The target is a bacterial TerB family tellurite resistance protein: MEILTQDKSSYLKGLLIIAKKDSVLAESEEIIIRQLAKRLGFSESFYEETLQSLLSNEYLSEDPLKFSDEKLSHSFIIDGLMLAYSDNDLDEREIDWLRQTAELNNINVKWFEDKDKEVQRNSIAGVKNEFALYSIID

The starting design was an 85-residue minibinder: HKSPEELIKEAIKYSKELFRLADKLLEAIKNGEDLEELKREYIRIYKKFKKVIRSNSEVKKTLKDLHKIVDELSMDILLLVMAAQ

Computed backbone of the complex, before any changes:
Amino acid sequence: MEILTQDKSSYLKGLLIIAKKDSVLAESEEIIIRQLAKRLGFSESFYEETLQSLLSNEYLSEDPLKFSDEKLSHSFIIDGLMLAYSDNDLDEREIDWLRQTAELNNINVKWFEDKDKEVQRNSIAGVKNEFALYSIID
Amino acid sequence: HKSPEELIKEAIKYSKELFRLADKLLEAIKNGEDLEELKREYIRIYKKFKKVIRSNSEVKKTLKDLHKIVDELSMDILLLVMAAQ
């Protein structure tokens, strides 16, 4: 599917919000963010310098994010959960933020809670799944 | 060594430039214009702003609200610019 420019920026912003809630960006989280940003089509020109500048800022709005497409919003929740569980320092604030974002996007509450448990189980078991974004972008 | 008052004035000057560059970037996006030079300049000034804010604890405390506004603006503007390229 084609992704709107605003939705691309919101997708990446949401990943940054999740990654920065514990104020320390783990290498695993940075790798995930870079992979998803590349898939979204973000320019590689000044990519590293721009990303490092954004990762170093001290204030980030944590308002939940709305997407214009239902498939994209579900994709974001899955990838956001994968990011949140990507290291052993899970912060419940990341999951709470994702729950609020799912609610803002009219995502079924049971679907969210089931997906949260599924991603958590996969992380504990060491299962490496492909990012949901890859299934909706060619 | 600059006084806190001088640093505050300098940070405010940089913030005004960032607001001006943000407006230019939004207009360039709307018009489909090249963004690289404006983006590069924005990042350069943003780094200077952050350096001044972080250089002195009284400056950081005094300008907390401005710092928040600039950081939030910078996130939104730079992500939008990157997505538009």
């Amino acid at each position: 599917m084609e992704i709107l420019t605003q939705d691309k920026s919101s997708y990446l912003k949401g990943l940054l919000i999740i990654a920065k809630k514990d104020s320390v960006l783990a290498e695993s989280e940075e790798i995930i963010i870079r992979q998803l940003a590349k898939r979204l089509g973000f320019s590689e020109s000044f990519y590293e310098e721009t990303l490092q500048s954004l990762l170093s800022n001290e204030y980030l709005s944590e308002d939940p994010l709305k997407f214009s497409d239902e498939k994209l919003s579900h994709s974001f929740i899955i990838d956001g959960l994968m990011l949140a569980y990507s290291d052993n320092d899970l912060d419940e604030r990341e999951i709470d933020w994702l729950r609020q974002t799912a609610e803002l996007n009219n995502i079924n509450v049971k679907w969210f809670e089931d997906k949260d448990k599924e991603v958590q189980r996969n992380s504990i078991a060491g299962v490496k799944n492909e990012f949901a974004l890859y299934s909706i972008i060619d | 060594h600059k006084s806190p008052e001088e640093l505050i004035k300098e940070a405010i000057k940089y913030s005004k430039e960032l607001f001006r560059l943000a407006d230019k970037l939004l207009e360039a996006i709307k018009n489909g214009e090249d963004l690289e030079e404006l983006k590069r300049e924005y990042i350069r000034i943003y780094k200077k702003f952050k350096k001044v804010i972080r250089s002195n604890s009284e400056v950081k405390k005094t300008l907390k609200d401005l710092h928040k506004i600039v950081d939030e603006l910078s996130m939104d503007i730079l992500l939008l610019v990157m997505a538009a390229q």

The site combined a greasy helical patch on the target, including Leu12, Leu16, Phe46 and Leu54, with a loop running from Asn57 to Ser61. The binder's third helix lay across both, with its second helix alongside. All structures and outcomes here were computed, so each verdict reflects a prediction and not a measurement.

## Mutant 1: Asp71→Asn

Asp71, on helix 3, hydrogen-bonded to the backbone of target Glu58 and Tyr59. The way I read the prediction, Asp71→Asn was a loss for binding. The mutant could not be placed reliably on the target. Backbone NH groups may need the charged carboxylate here, which a neutral amide imitates poorly.

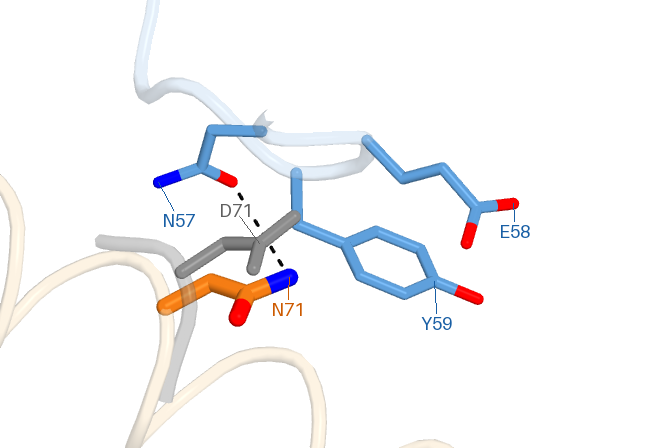
Asp71→Asn beside target Asn57, Glu58 and Tyr59, with the old side chain gray, the new one orange and target residues blue. Each close-up shows one of several predicted models, with close polar atoms joined by dashes; the text follows the consensus of the predictions, so the two can differ.

## Mutant 2: Lys64→Ala

Lys64, on helix 3, only grazed target Tyr59. Carrying Lys64→Ala, the modeled complex appeared more stable than the starting one, and the mutation was kept. Alanine also just brushed Tyr59, while binder Lys50 traded a hydrogen bond to target Ser53 for a salt bridge with Glu58. The benefit may have been indirect.

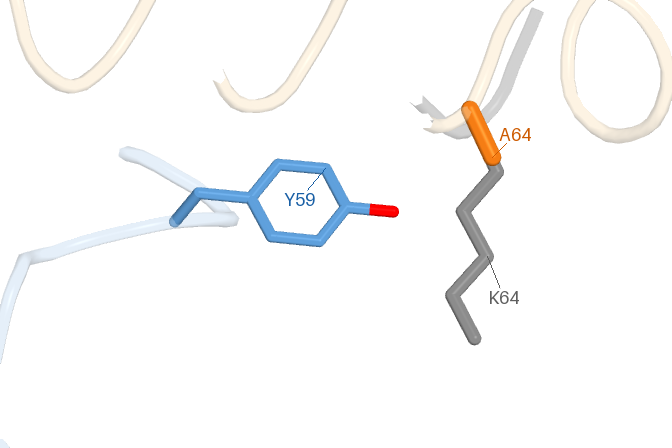
Lys64→Ala beside target Tyr59.

## Mutant 3: Glu72→Tyr

Glu72, on helix 3, rested against target Ser61. When Glu72→Tyr was modeled, it appeared to enhance binding, and it was carried forward. Tyrosine reached target Tyr59 and Leu60 as well, so its broad ring probably covered the loop's nonpolar surface better.

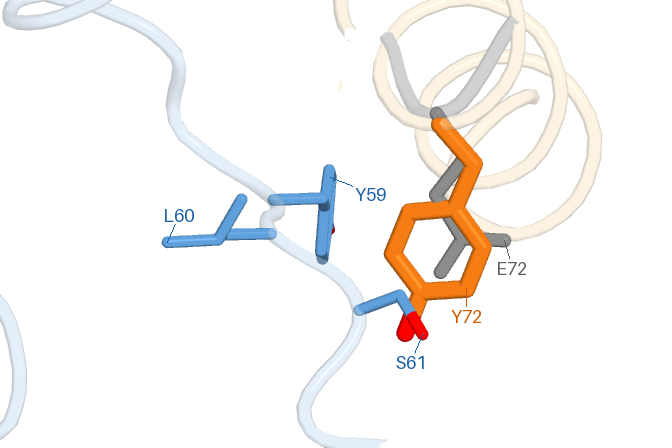
Glu72→Tyr with target Tyr59, Leu60 and Ser61.

## Mutant 4: Arg54→Tyr

From helix 2, Arg54 formed a salt bridge with target Glu58 and a hydrogen bond to the Ser56 backbone. Introduced into this binder, Arg54→Tyr was a setback for predicted binding. Tyrosine hydrogen-bonded to Glu58, but binder Lys50 and His67 lost their bonds to it. That acid seems to prefer a positive partner.

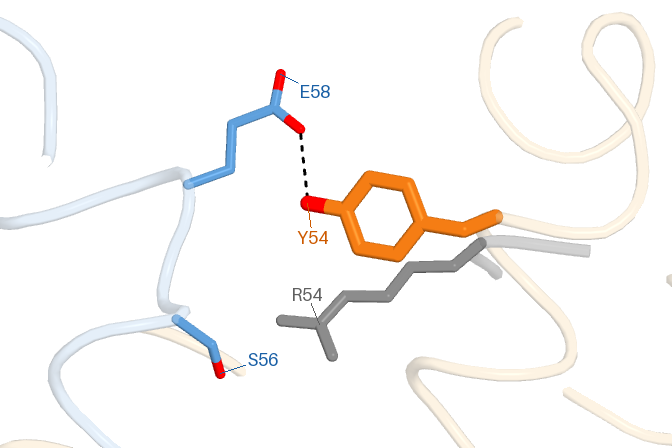
Arg54→Tyr near target Ser56 and Glu58.

## Mutant 5: Lys39→Met

Lys39, on helix 2, leaned on target Phe46. Versus the best design so far, Lys39→Met was predicted to give the weaker binder. Methionine kept that packing, and the contacts offered no clear explanation.

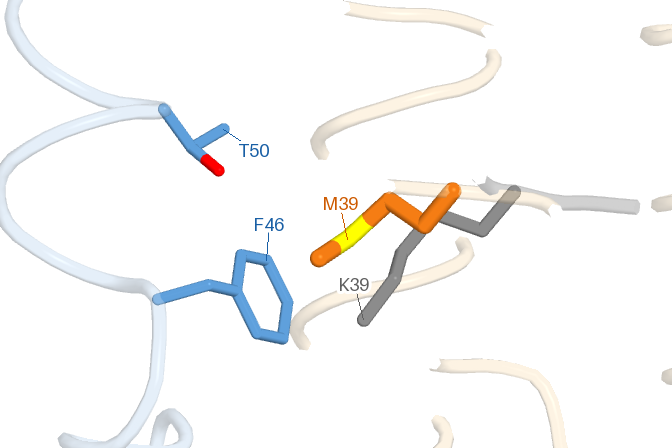
Lys39→Met near target Phe46 and Thr50.

## Mutant 6: Asp71→Phe and Met75→Tyr

On helix 3, Asp71 held the target loop's backbone, and Met75 nestled among target Leu16, Leu54 and Leu60. With both made aromatic, the complex was expected to form far less readily. No dependable arrangement of the two proteins emerged. Losing Asp71 is a plausible cause, given mutant 1, but Tyr75 may have contributed.

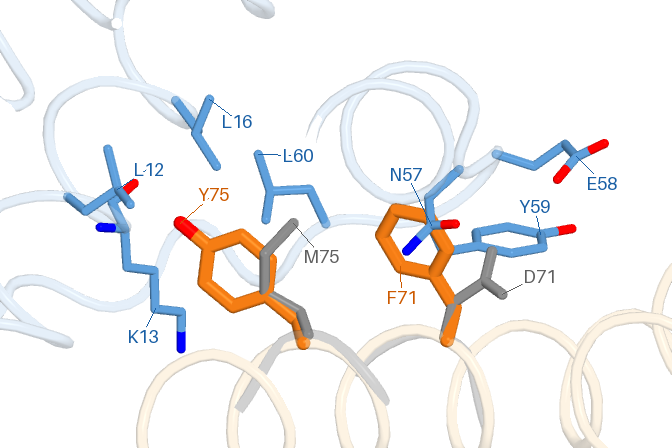
Asp71→Phe and Met75→Tyr laid onto the earlier design's pose, near target Leu16 and Asn57 to Leu60.

## Mutant 7: Ile43→Tyr and Lys47→Tyr

On helix 2, Ile43 skimmed target Thr50, and Lys47 had no lasting contact. As I see it, the two tyrosines were a non-event for predicted binding, and neither was kept. Tyr43 packed against Thr50 and hydrogen-bonded to it, while Tyr47 found no partner. The new bond may merely have replaced one to water.

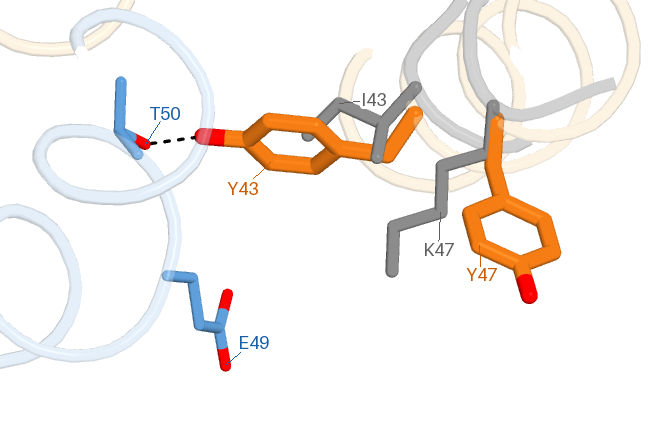
Ile43→Tyr and Lys47→Tyr with target Glu49 and Thr50.

## Mutant 8: Ala64→Lys

Ala64 lay just within reach of target Tyr59. With lysine restored, the computed complex looked less stable than the best design so far. Lysine packed against Tyr59, but binder Lys50 switched from target Glu58 back to Ser53. This mirrored mutant 2, again suggesting an indirect effect.

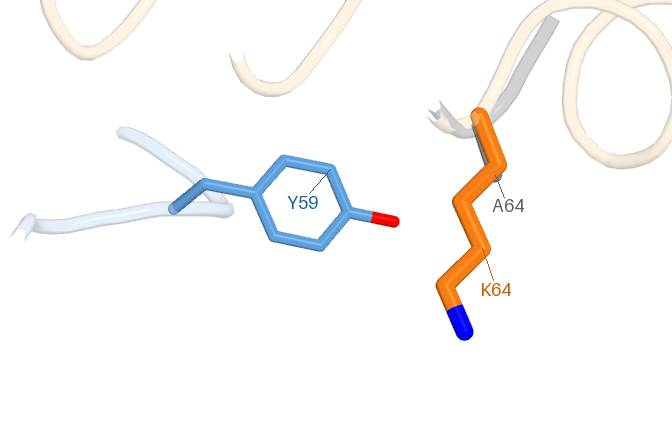
Ala64→Lys beside target Tyr59.

## Mutant 9: Lys39→Gln and Ala83→Val

Lys39 touched target Phe46, while Ala83, late in helix 3, sat against target Thr5 and Phe42. Modeled together, the mutations appeared to impair binding severely. Gln39 added a hydrogen bond to target Thr50 and Val83 reached Lys8 and Ser9, yet binder Lys50 and His67 lost their bonds to target Glu58. The local gains may have shifted the binder unfavorably.

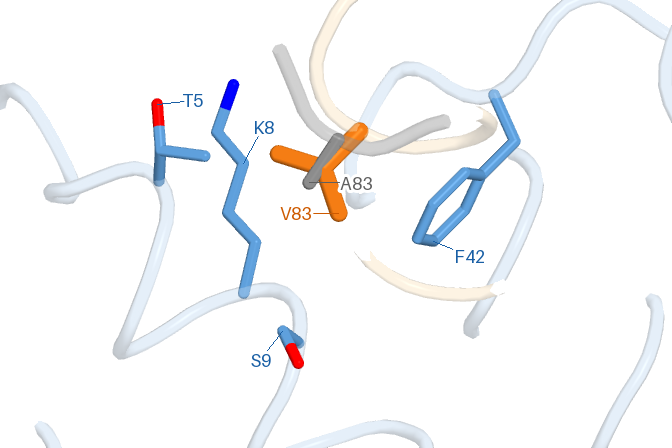
Ala83→Val among target Thr5, Lys8, Ser9 and Phe42.

## Mutant 10: Ala84→Glu

Ala84, near the tip of helix 3, made glancing contact with target Thr5. In this binder, Ala84→Glu was a predicted step backward for binding. Glutamate packed against Thr5 and hydrogen-bonded to it, so the contacts did not account for the loss.

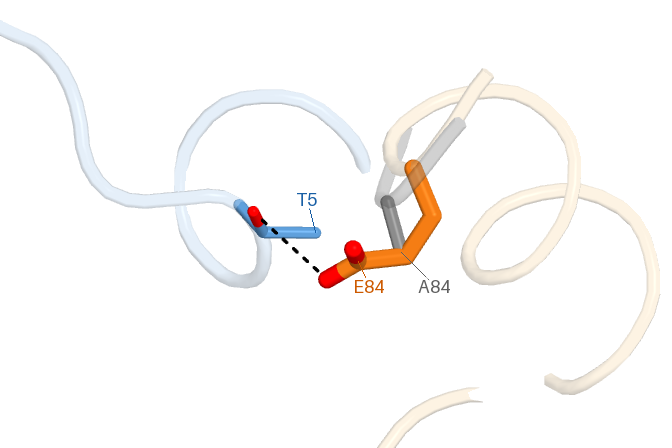
Ala84→Glu beside target Thr5.

## Mutant 11: Lys60→Asn and Ala84→Thr

At opposite ends of helix 3, Lys60 brushed target Glu58 and Ala84 brushed Thr5. Against the best design so far, this double mutant was the weaker binder in the prediction. Asn60 had no steady partner, and Thr84 still hardly met Thr5. Removing a positive charge near Glu58 may have mattered, though neither mutation was tested alone.

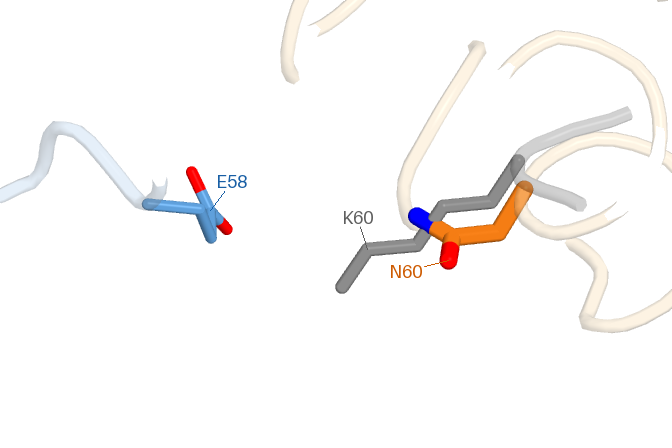
Lys60→Asn near target Glu58.

## Mutant 12: Leu79→Met and Met82→Gln

On helix 3, Leu79 sat among target Ser9, Leu12, Lys13 and Leu54, and Met82 covered Phe42, Phe46 and Thr50. After both mutations, the complex was predicted to form much less readily. Met79 exchanged target Ser9 for Phe46, Gln82 lost Thr50, and bonds to target Glu58 disappeared. Either altered packing or a polar amide against aromatic rings could have been responsible.

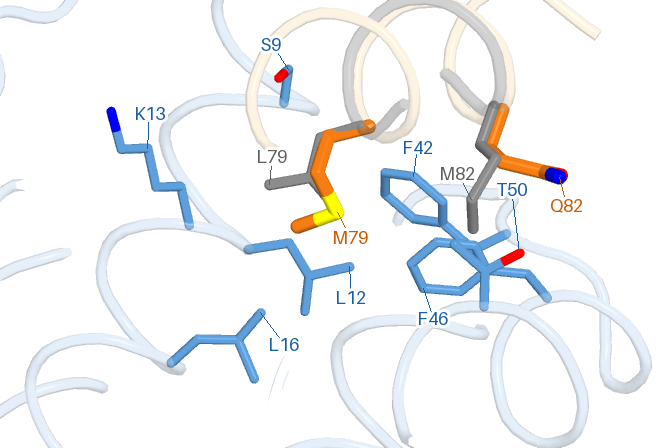
Leu79→Met and Met82→Gln with target residues including Leu12, Lys13, Phe42 and Phe46.

## Mutant 13: Ala64→Met and Ala84→Asn

These alanines lightly touched target Tyr59 and Thr5, respectively. By my reading, enlarging both was a major loss for predicted binding. Neither replacement gained a firmer contact, while binder His67 lost its hydrogen bond to target Glu58 and binder Leu79 left target Ser9. Extra bulk at the edges perhaps changed how the helix sat.

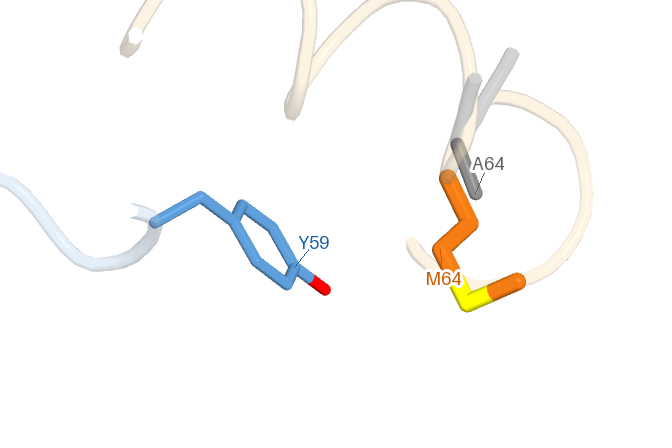
Ala64→Met beside target Tyr59.

## Mutant 14: His67→Leu and Met82→Leu

His67, on helix 3, hydrogen-bonded to target Glu58 and lay against it and Tyr59, while Met82 met target Phe42, Phe46 and Thr50. Carrying both leucines, the modeled complex appeared far less stable than the best design so far. Their packing partners stayed the same, but Glu58 lost its bonds to binder positions 67 and 50. That polar loss may explain the result, as might a branched side chain at 82.

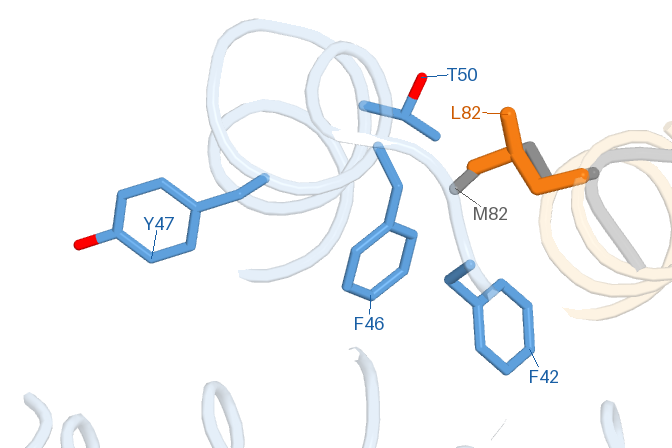
Met82→Leu with target Phe42, Phe46, Tyr47 and Thr50.

## Mutant 15: Met75→Asp

Met75 filled the space between target Leu16, Leu54 and Leu60. As modeled, Met75→Asp appeared to impair binding. Aspartate hydrogen-bonded to target Asn57 but kept only Leu54 among the leucines. A short, charged side chain probably suited this oily patch poorly.

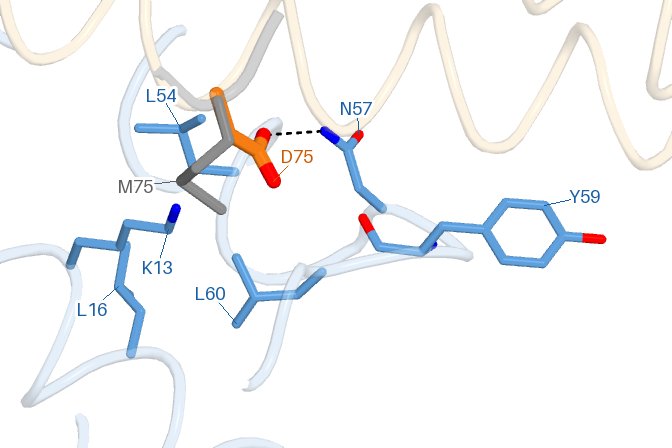
Met75→Asp with target residues including Leu16, Leu54, Asn57 and Leu60.

## Mutant 16: Arg40→Lys and Met82→Gly

Arg40, on helix 2, had no consistent target contact, whereas Met82 pressed against target Phe42, Phe46 and Thr50. Introduced together, the mutations improved predicted binding, and both were kept. Lys40 remained unengaged and Gly82 scarcely reached the phenylalanines, but binder Ala83 gained contact with target Lys8. Removing bulk may have let the helix settle better, although this pair could not establish that.

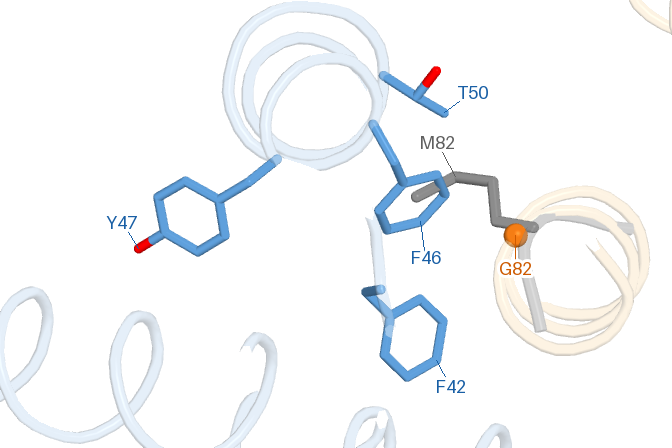
Met82→Gly with target Phe42, Phe46, Tyr47 and Thr50.

## Mutant 17: Tyr46→Phe and Ser57→Pro

Binder Tyr46, on helix 2, hydrogen-bonded to target Asn57, while binder Ser57, early in helix 3, had no regular partner. Versus the best design so far, this mutant was the stronger predicted binder and took its place. The new phenylalanine grazed target Ser53 and Asn57, and proline made no steady contact. Binder Lys50 regained the salt bridge to target Glu58 that it had lost in mutant 16, and binder Arg54 added a hydrogen bond to target Ser56. That rearrangement could have helped, as could proline stiffening the helix's start.

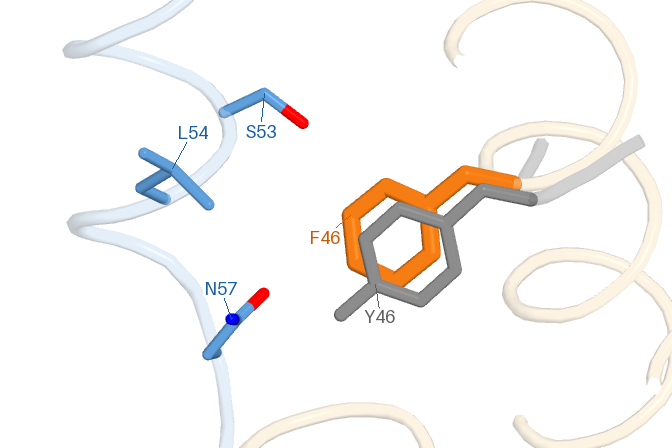
Binder Tyr46→Phe near target Ser53, Leu54 and Asn57.

## Mutant 18: Met75→Phe

Met75 still lay against target Leu16, Leu54 and Leu60. With Met75→Phe, the complex was expected to form about as readily, so methionine stayed. The ring retained those leucines and added target Lys13, suggesting that the patch accepts more than one hydrophobic shape.

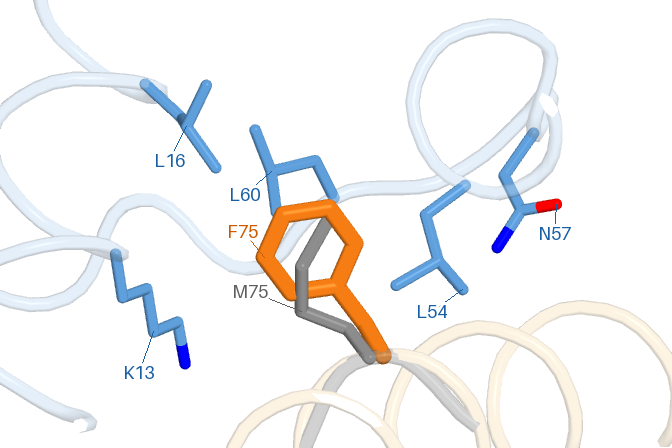
Met75→Phe among target Lys13, Leu16, Leu54, Asn57 and Leu60.

## Mutant 19: Gly82→Ile

Gly82 made only faint contact with target Phe42 and Phe46. The way I see it, Gly82→Ile was a large loss for computed binding. Isoleucine packed against both rings plus target Tyr47 and Thr50, while binder Leu79 lost target Phe46. The branched side chain probably acted as a wedge between the proteins.

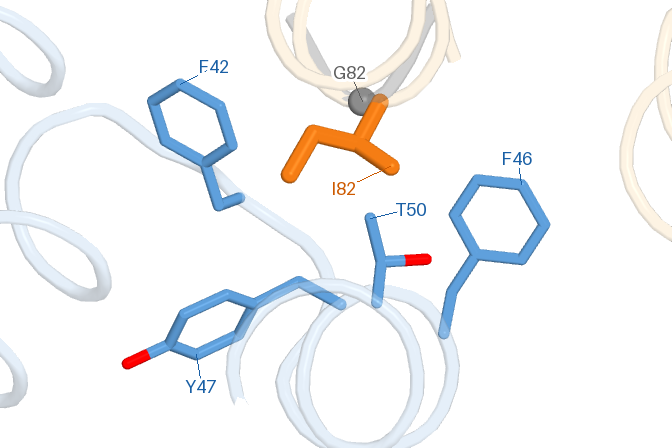
Gly82→Ile with target Phe42, Phe46, Tyr47 and Thr50.

## What the predictions favor

Mutant 17 was the best design overall, with predicted binding far better than the start. It carried Arg40→Lys, Tyr46→Phe, Ser57→Pro, Lys64→Ala, Glu72→Tyr and Met82→Gly.

Its sequence was: HKSPEELIKEAIKYSKELFRLADKLLEAIKNGEDLEELKKEYIRIFKKFKKVIRSNPEVKKTLADLHKIVDYLSMDILLLVGAAQ

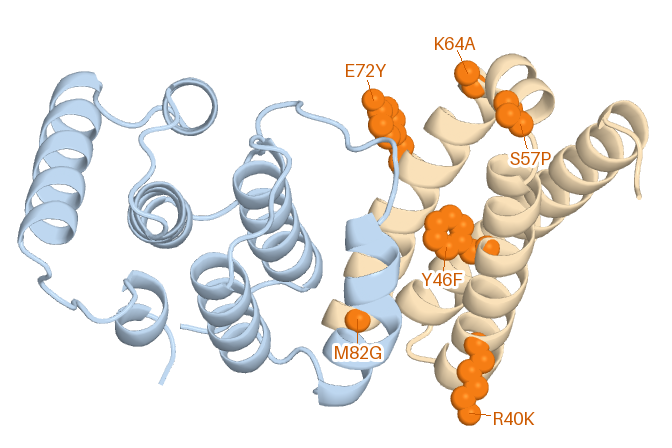
The final complex, with the target pale blue, the binder pale orange and side chains that differ from the start as orange spheres.

At the target's loop, the predictions favor a binder with aspartate at 71 to hold the backbone and tyrosine at 72 to cover Tyr59 through Ser61. Target Glu58 is best served by positive or hydrogen-bonding partners: binder Arg54 most clearly, with Lys50 and His67 beside it.

Over the helical patch, they favor a hydrophobic face, with methionine or phenylalanine at binder position 75. In the best design, Leu78, Leu79, Leu80 and Ala83 extended that face and Asp76 paired with target Lys13, though none of these was varied alone. Small residues are preferred nearby, with glycine at 82 and alanine at 64 and 84.

The predictions argue against replacing binder Asp71, removing the charge of Arg54 or Lys39, putting an acid at 75, or placing a bulky branched residue at 82. Added contacts alone were a poor guide, since several mutants gained them locally while predicted binding fell.